# A nanobody against a Bacillota Immunity protein 40 domain-containing protein

The target, an Immunity protein 40 domain-containing protein from Bacillota (possibly a single domain of it): MQDYIVLLGRAGLEYHDKKGIKYFVDSELCMGDEYDEYDYAIYVDSIKRMDSDRNLNNNEKIKIAEKVLFLCKKDGMKPQLFYDK

The starting nanobody, numbered sequentially rather than by an antibody scheme: DVQLVESGGGLVQPGGSLRLSCAASGFTFSSYGMGWFRQAPGKEREFIGAISASGGIRFYAVSEWGRFTISRDNSKNTLYLQMNSLRPEDTAVYYCAASRLLLRFYGLRADYWGQGTLVTVSS

Predicted complex (target, then binder):
Amino acid sequence: MQDYIVLLGRAGLEYHDKKGIKYFVDSELCMGDEYDEYDYAIYVDSIKRMDSDRNLNNNEKIKIAEKVLFLCKKDGMKPQLFYDK
Amino acid sequence: DVQLVESGGGLVQPGGSLRLSCAASGFTFSSYGMGWFRQAPGKEREFIGAISASGGIRFYAVSEWGRFTISRDNSKNTLYLQMNSLRPEDTAVYYCAASRLLLRFYGLRADYWGQGTLVTVSS
């Protein structure tokens, strides 16, 4: 099964992995009239598994963020990851 | 010459389902994001949903979330819209659209537009 993301309007997305597990990823469309280095912001620390109350560790969050980044870049978006630290 | 030809429209009762198709020719379908729009009589055209060239990015208008599913088959140069739980307010002409820039659909813009297919939801 192909993994994919679903954009939830101008903010937020769901990442659907190859096993059908869904992750919420806080994110936002970065619209500017002027050029920007990125058009979509992805907030790595926000990543949560939607079918569980268990928090993901940092390594798990980074792996999901990299999958989302790859899918965005593959189809021509200019995503950027943001970390709290 | 680019053509986008919608089909599958028709009359359906409230609560029913329809599957629309959009057959594409004259361009490299797999390199374009595809979207669905609709326009009811006397109203502005509105965005329904879009799917990226690879199928890896999908998004829907908030009001249609959960009832409509967009998909594509790049081997058949065809875009699909599955519509469930239809309501009279879904009555409109439905258009497919193609864009090299996926996010342009948020601005209600596209490189190519289809001619439309009429969907009527009525008892």

All structures and binding outcomes described here were predicted by computation, and none was measured in an experiment.

## The CDR2 and CDR3 loops

The first mutant combined Gly55 to Asn with Tyr106 to Met, and it was a poorer predicted binder than the starting design. In the binder's CDR3, Tyr106 had rested against target Gly9 and Leu29 and hydrogen-bonded to the Gly9 backbone. Methionine, which has no hydroxyl, kept only the Leu29 contact. Position 55 in CDR2 merely grazed the target with either residue, although replacing a glycine can restrict a loop, so either edit could have been responsible. The starting design remained the template, meaning the best design so far and the one on which the next mutant was built.

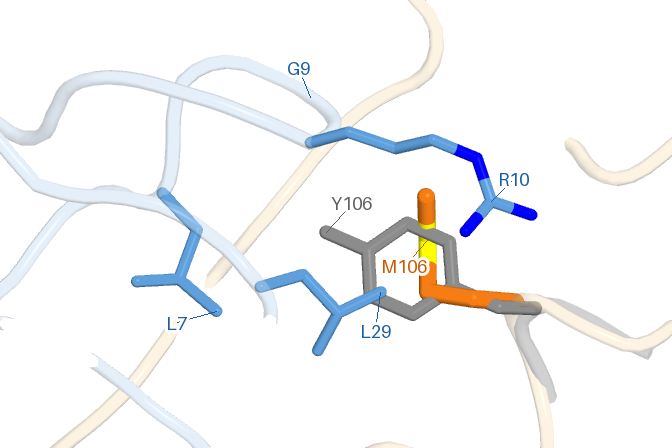
Tyr106 to Met, with the old side chain in gray, the new one in orange, and target Leu7, Gly9, Arg10 and Leu29 in blue. These views use one predicted model apiece and draw its polar contacts as dashes; the description keeps to bonds found in a majority of the models.

With Ser52 to Gln and Leu103 to His, computed binding went down sharply. In the template, Ser52 hydrogen-bonded to target Asp75, while Leu103 lay against target Leu29 and Met77. The mutant could not be placed reliably on the target, so its contacts were unknown. Glutamine may have been too long for the serine's place, or histidine too polar for the leucine's.

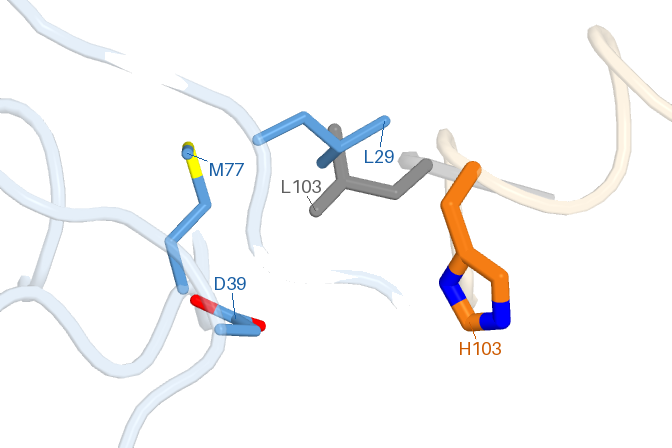
Leu103 to His, with the mutant laid onto the template's pose beside target Leu29, Asp39 and Met77.

Pairing Ser54 to Asn with Ile57 to Val was predicted to be highly damaging. The binder's Ser54 had hydrogen-bonded to target Gln2 and Asp75 through its backbone, and to Asp75 through its hydroxyl. Ile57 had leaned on target Leu7 and Met77. No dependable bound arrangement emerged for the mutant, which suggested that at least one of these positions was sensitive to even a modest change of shape.

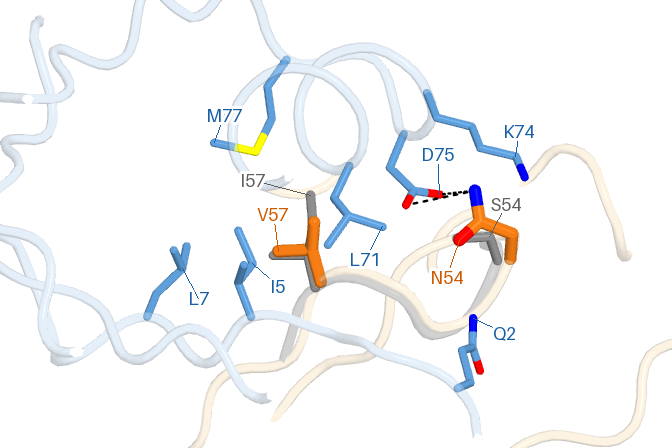
Ile57 to Val and Ser54 to Asn among target Gln2, Ile5, Leu7, Leu71, Lys74, Asp75 and Met77.

The predicted effect of Ala53 to Ser together with Ser54 to Thr was negative. The local contacts did not explain this: Thr54 kept the serine's hydrogen bonds, and Ser53 bonded to target Asp75, which alanine had only brushed. In CDR3, however, Leu103 lost target Met77 and Tyr106 no longer sat against target Gly9. Extra hydrogen bonds need not improve an interface, since polar groups must give up water to form them.

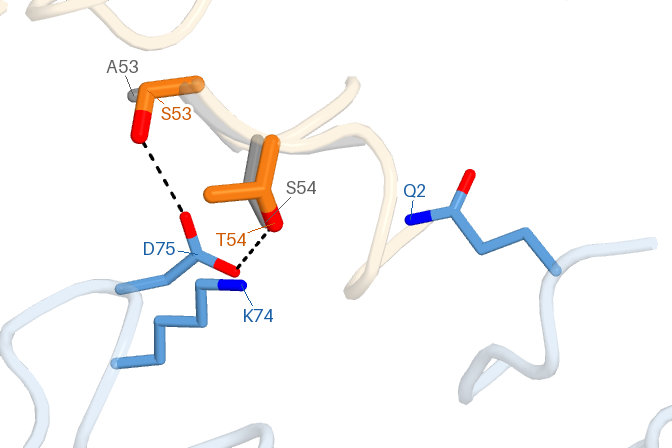
Ser54 to Thr and Ala53 to Ser next to target Gln2, Lys74 and Asp75.

A mutant carrying Ser52 to Tyr and Ser54 to Gly was predicted to bind far worse. Both serines had hydrogen-bonded to target Asp75, an arrangement that suits a carboxylate because it accepts bonds from several directions. Tyrosine holds its hydroxyl much farther out, and glycine has none. Disruption of that arrangement was a plausible cause, though the modelled complex was too uncertain to show it.

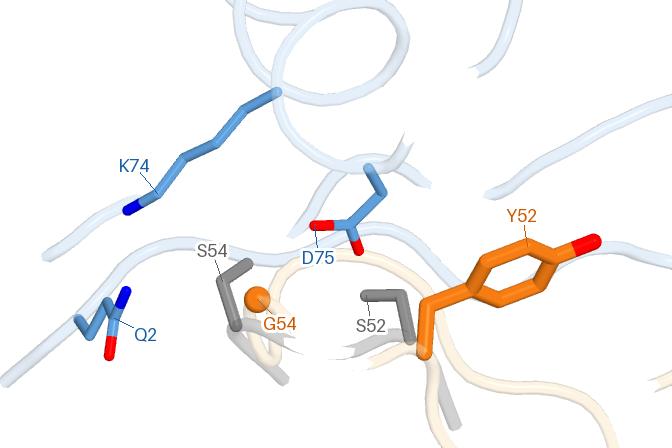
Ser54 to Gly and Ser52 to Tyr, shown with target Gln2, Lys74 and Asp75.

## The paired strands and the Leu29 patch

Computed binding went down when Gly56 to Glu was combined with Tyr106 to Leu. Glu56 preserved the glycine's backbone hydrogen bond with target Ile5, reached target Gln2 and Leu71, and formed a salt bridge with Lys74. It also brought negative charge close to target Asp3 and Asp75, and that repulsion may have outweighed the gains. Meanwhile, Leu106 kept target Leu29 but lost Gly9, so the cost could not be assigned to one edit.

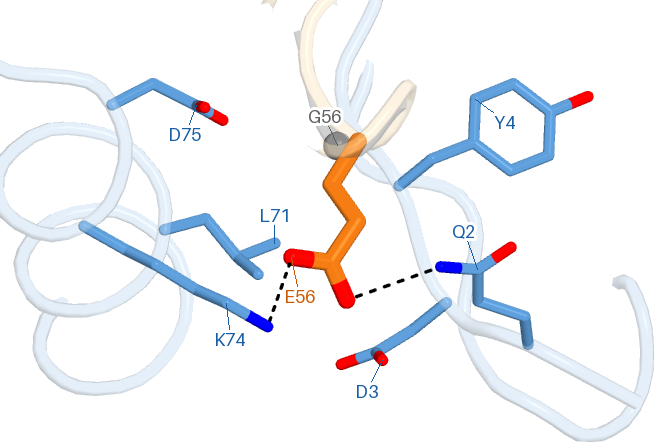
Gly56 to Glu amid target Gln2, Asp3, Tyr4, Leu71, Lys74 and Asp75.

Ser54 to Val with Arg58 to Ser gave a much poorer predicted binder. In the template, the Arg58 backbone paired with target Ile5 and Leu7, as neighbouring strands do in a sheet, and its side chain lay along target Tyr4. Serine would cover less of that ring, while valine at binder position 54 had no hydroxyl for target Asp75. Both explanations remained inferences, because the mutant had no trustworthy placement.

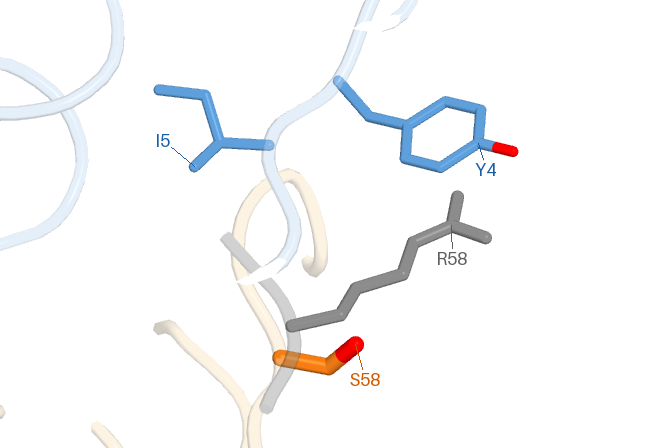
Arg58 to Ser beside target Tyr4 and Ile5.

Leu103 to Trp and Tyr106 to His, made together, were predicted to be damaging. Trp103 touched target Leu7 in place of Leu29 and Met77, and His106 made no lasting contact with the target. Both binder positions had thus let go of Leu29. Tryptophan is hydrophobic, but its broad, rigid ring may have been a poor match for the surface that leucine had occupied.

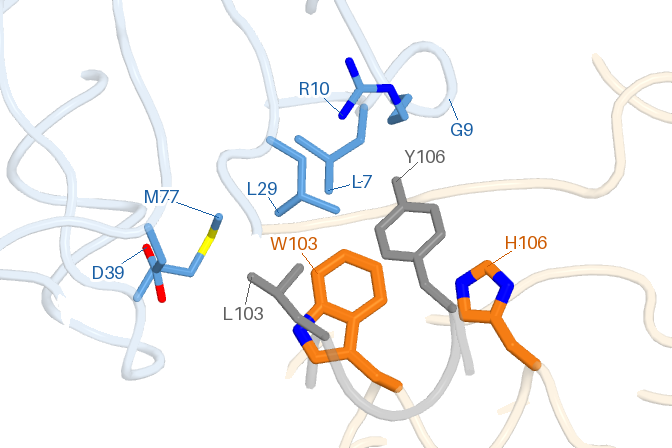
Leu103 to Trp and Tyr106 to His with target Leu7, Gly9, Arg10, Leu29, Asp39 and Met77.

The single edit Arg58 to Leu had a positive predicted effect, and this mutant became the template. Like arginine, Leu58 lay against target Tyr4 and paired its backbone with Ile5 and Leu7. Elsewhere, binder Ser54, Ile57 and Tyr60 lost their respective contacts with target Lys74, Met77 and Val6, so the contacts alone did not account for the gain. One reading was that leucine covered the aromatic ring without the cost of confining a long, flexible, charged side chain.

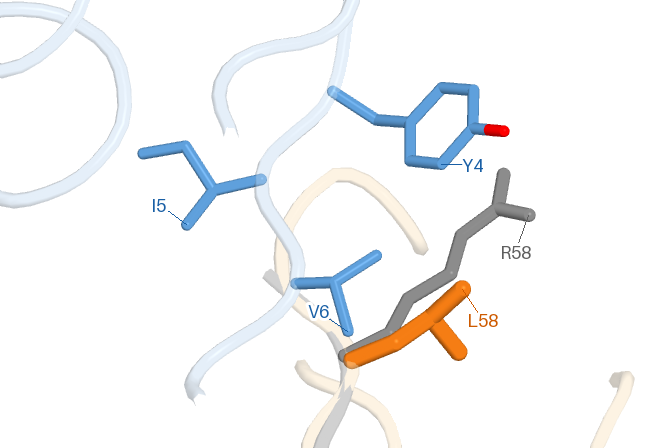
Arg58 to Leu alongside target Tyr4, Ile5 and Val6.

## The target loops around Arg10 and Asp3

When Tyr106 to Gly and Gly107 to Ala were added, computed binding went up, and both edits passed into the template. Before these edits, Tyr106 had rested on target Arg10, Leu29 and Met31. Gly106 only skimmed Arg10, and Ala107 had no persistent partner, so neither offered a direct explanation. The gains lay elsewhere: binder Phe59 met target Gly9, while binder Tyr60 regained target Val6 and formed a backbone hydrogen bond with Leu7. The edits may have let the nanobody settle differently along the target strand, but their separate effects were unknown.

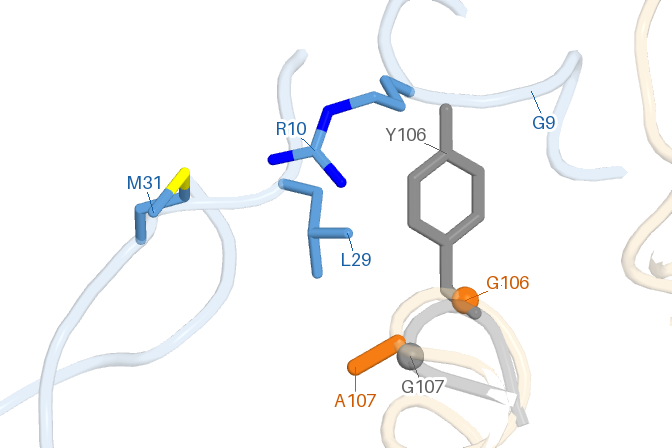
Tyr106 to Gly and Gly107 to Ala near target Gly9, Arg10, Leu29 and Met31.

The next mutant joined Gly56 to Arg with the reversal Gly106 to Tyr, and it was a better predicted binder. It became the template, retaining Leu58 and Ala107. Arg56 kept the backbone bond to target Ile5, stretched across Gln2 and Leu71, and engaged Asp3 through a salt bridge and a hydrogen bond to its backbone. A positive charge plausibly suited this acidic neighbourhood, where glutamate had met like charges.

Arginine could not take sole credit, since the restored Tyr106 again lay against target Arg10 and Leu29. In addition, binder Ile57 gained contact with target Asp75 and Met77, and binder Leu102 formed a backbone hydrogen bond with target Gly76, although Tyr60 lost its hold on the target strand.

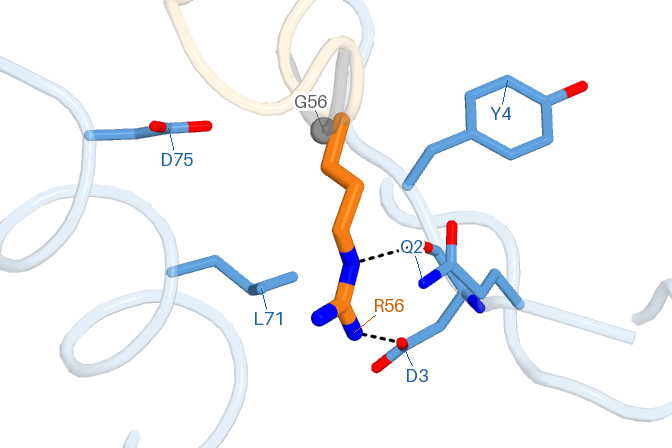
Gly56 to Arg among target Gln2, Asp3, Tyr4, Leu71 and Asp75.

Ile57 to Tyr combined with Tyr106 to Val had a strongly negative predicted effect. The template's Ile57 nestled among target Ile5, Leu7, Cys72, Asp75 and Met77, a mostly nonpolar site between strand and helix. Tyrosine may have been too large for it, and valine at binder position 106 may have fallen short of target Arg10 and Leu29. The mutant yielded no reliable complex in which to check either idea.

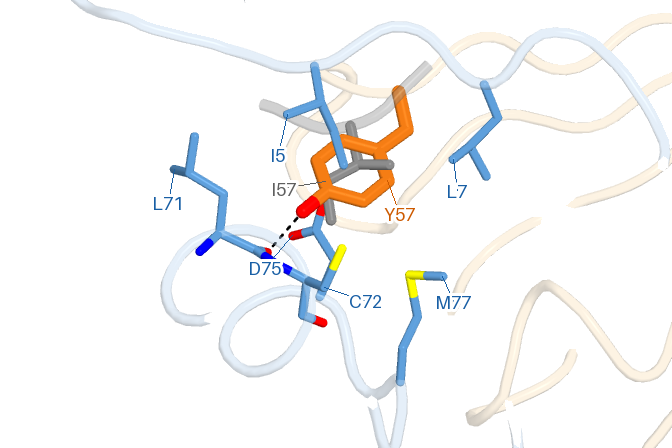
Ile57 to Tyr surrounded by target Ile5, Leu7, Leu71, Cys72, Asp75 and Met77.

With Arg56 to Lys and Leu103 to Asn, the nanobody was predicted to bind far worse. Lys56 reproduced much of what arginine had done, including the salt bridge with target Asp3. More changed at binder position 103, where leucine had touched target Leu29, Asp39, Tyr40 and Met77. Asparagine kept only Leu29 and added a hydrogen bond to the backbone of target Cys30. Binder Ile57 also lost target Leu7 and Met77. Reduced nonpolar packing seemed the likelier cause, though neither edit was tested alone.

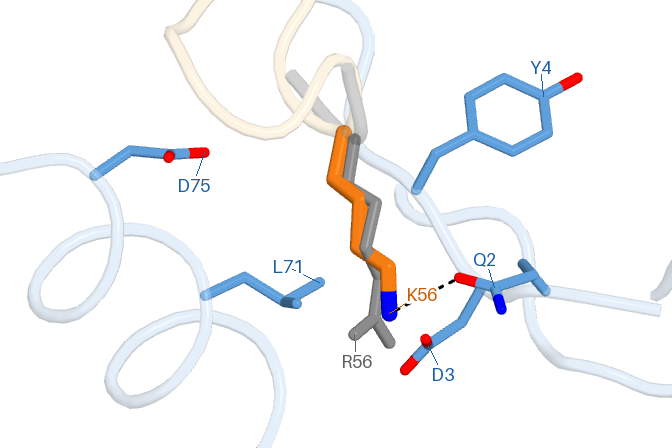
Arg56 to Lys with target Gln2, Asp3, Tyr4, Leu71 and Asp75.

On its own, Tyr106 to Glu was predicted to be tolerated, with computed binding about unchanged, and the template kept its tyrosine. Glu106 still lay against target Arg10 and Leu29 and added a salt bridge with Arg10. Binder Tyr60 regained the target strand, but Ile57 and Leu102 lost target Met77, and Leu102 also lost its bond to target Gly76. These changes may have offset one another, and in this template the aromatic ring was evidently dispensable.

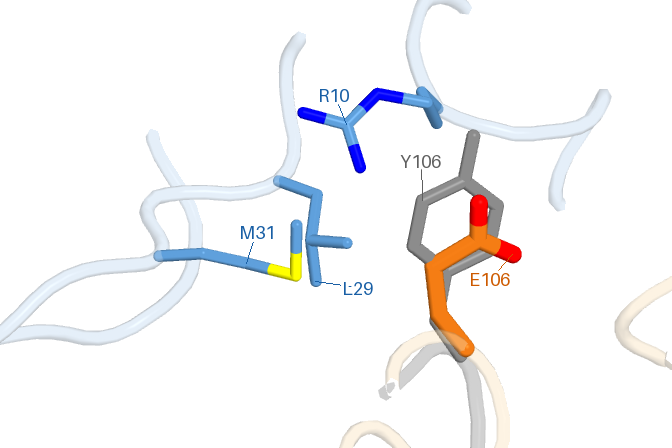
Tyr106 to Glu beside target Arg10, Leu29 and Met31.

## CDR2 along the target strand

Computed binding fell steeply for the mutant with Arg56 to Glu and Ile57 to Tyr. Its position on the target was too uncertain for new contacts to be read. Judging from the template, the first edit replaced the positive partner of target Asp3 with a like charge, while the second put a bulky ring into the isoleucine's site. Either or both could have unsettled CDR2.

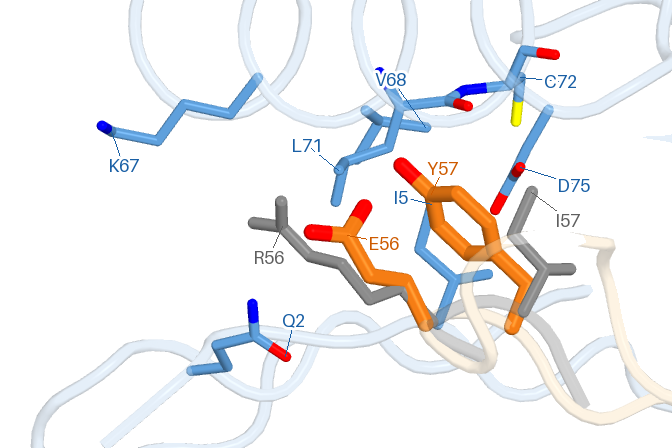
Ile57 to Tyr and Arg56 to Glu, laid onto the template's pose with target Gln2, Ile5, Lys67, Val68, Leu71, Cys72 and Asp75.

Leu58 to Asp together with Leu102 to Trp was predicted to be severely damaging. Asp58 maintained the backbone pairing and a contact with target Val6, but it no longer covered target Tyr4. Trp102 stayed against target Met77, exchanging the backbone bond with Gly76 for a hydrogen bond to the Asp75 backbone, and binder Ile57 lost Met77. A short, charged side chain probably suited the Tyr4 and Val6 surface poorly, although the tryptophan may have shared the blame.

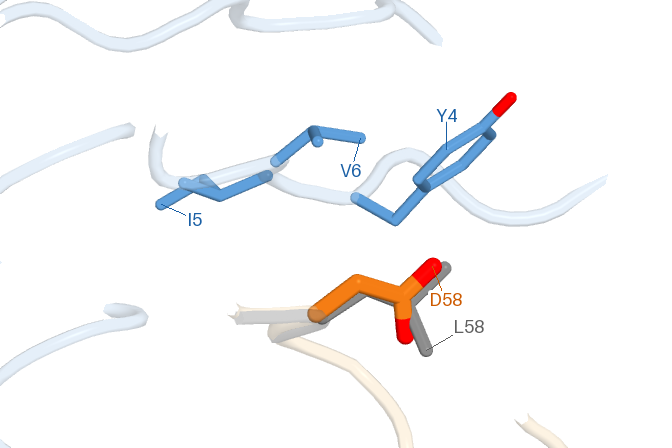
Leu58 to Asp next to target Tyr4, Ile5 and Val6.

## The interface as a whole

The best design in the series differed from the start by Gly56 to Arg, Arg58 to Leu and Gly107 to Ala. It was predicted to bind far better than the start, and its interface was modelled with confidence.

Its sequence: DVQLVESGGGLVQPGGSLRLSCAASGFTFSSYGMGWFRQAPGKEREFIGAISASGRILFYAVSEWGRFTISRDNSKNTLYLQMNSLRPEDTAVYYCAASRLLLRFYALRADYWGQGTLVTVSS

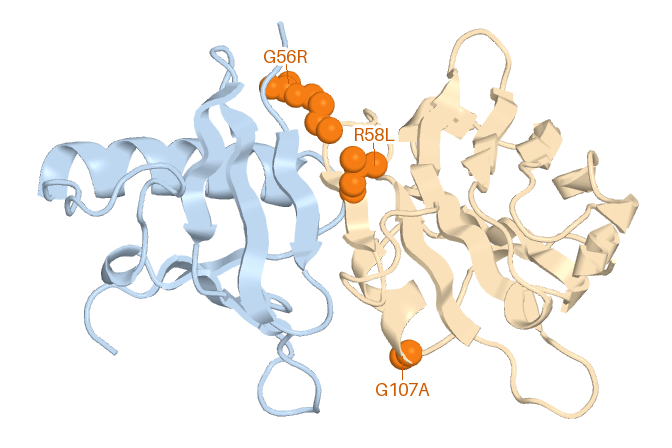
The whole final complex, with the target in pale blue, the binder in pale orange, and the side chains that differ from the start as orange spheres.

The predictions favored a binder whose CDR2 backbone paired with target Ile5 and Leu7 and carried side chains matched to their surroundings. That meant a long, positive arginine at 56 for target Asp3, isoleucine at 57 for the nonpolar site between strand and helix, and leucine at 58 over target Tyr4 and Val6. Of these preferences, only Leu58 was isolated by a single edit. Small hydroxyl-bearing serines at binder positions 52 and 54 were favored beside target Asp75.

In CDR3, the favored design kept leucines at 102 and 103, which together covered target Met77 and Leu29. Binder position 106 was more permissive, accepting tyrosine or glutamate about equally, and the contribution of Ala107 remained unresolved.

On the evidence of paired edits, the predictions argued against replacing the serines at 52 and 54, placing acidic residues at 56 or 58, shrinking or enlarging Ile57, and putting polar or very bulky side chains at 103. They favored preserving the nonpolar fit, for which added hydrogen bonds were no dependable substitute.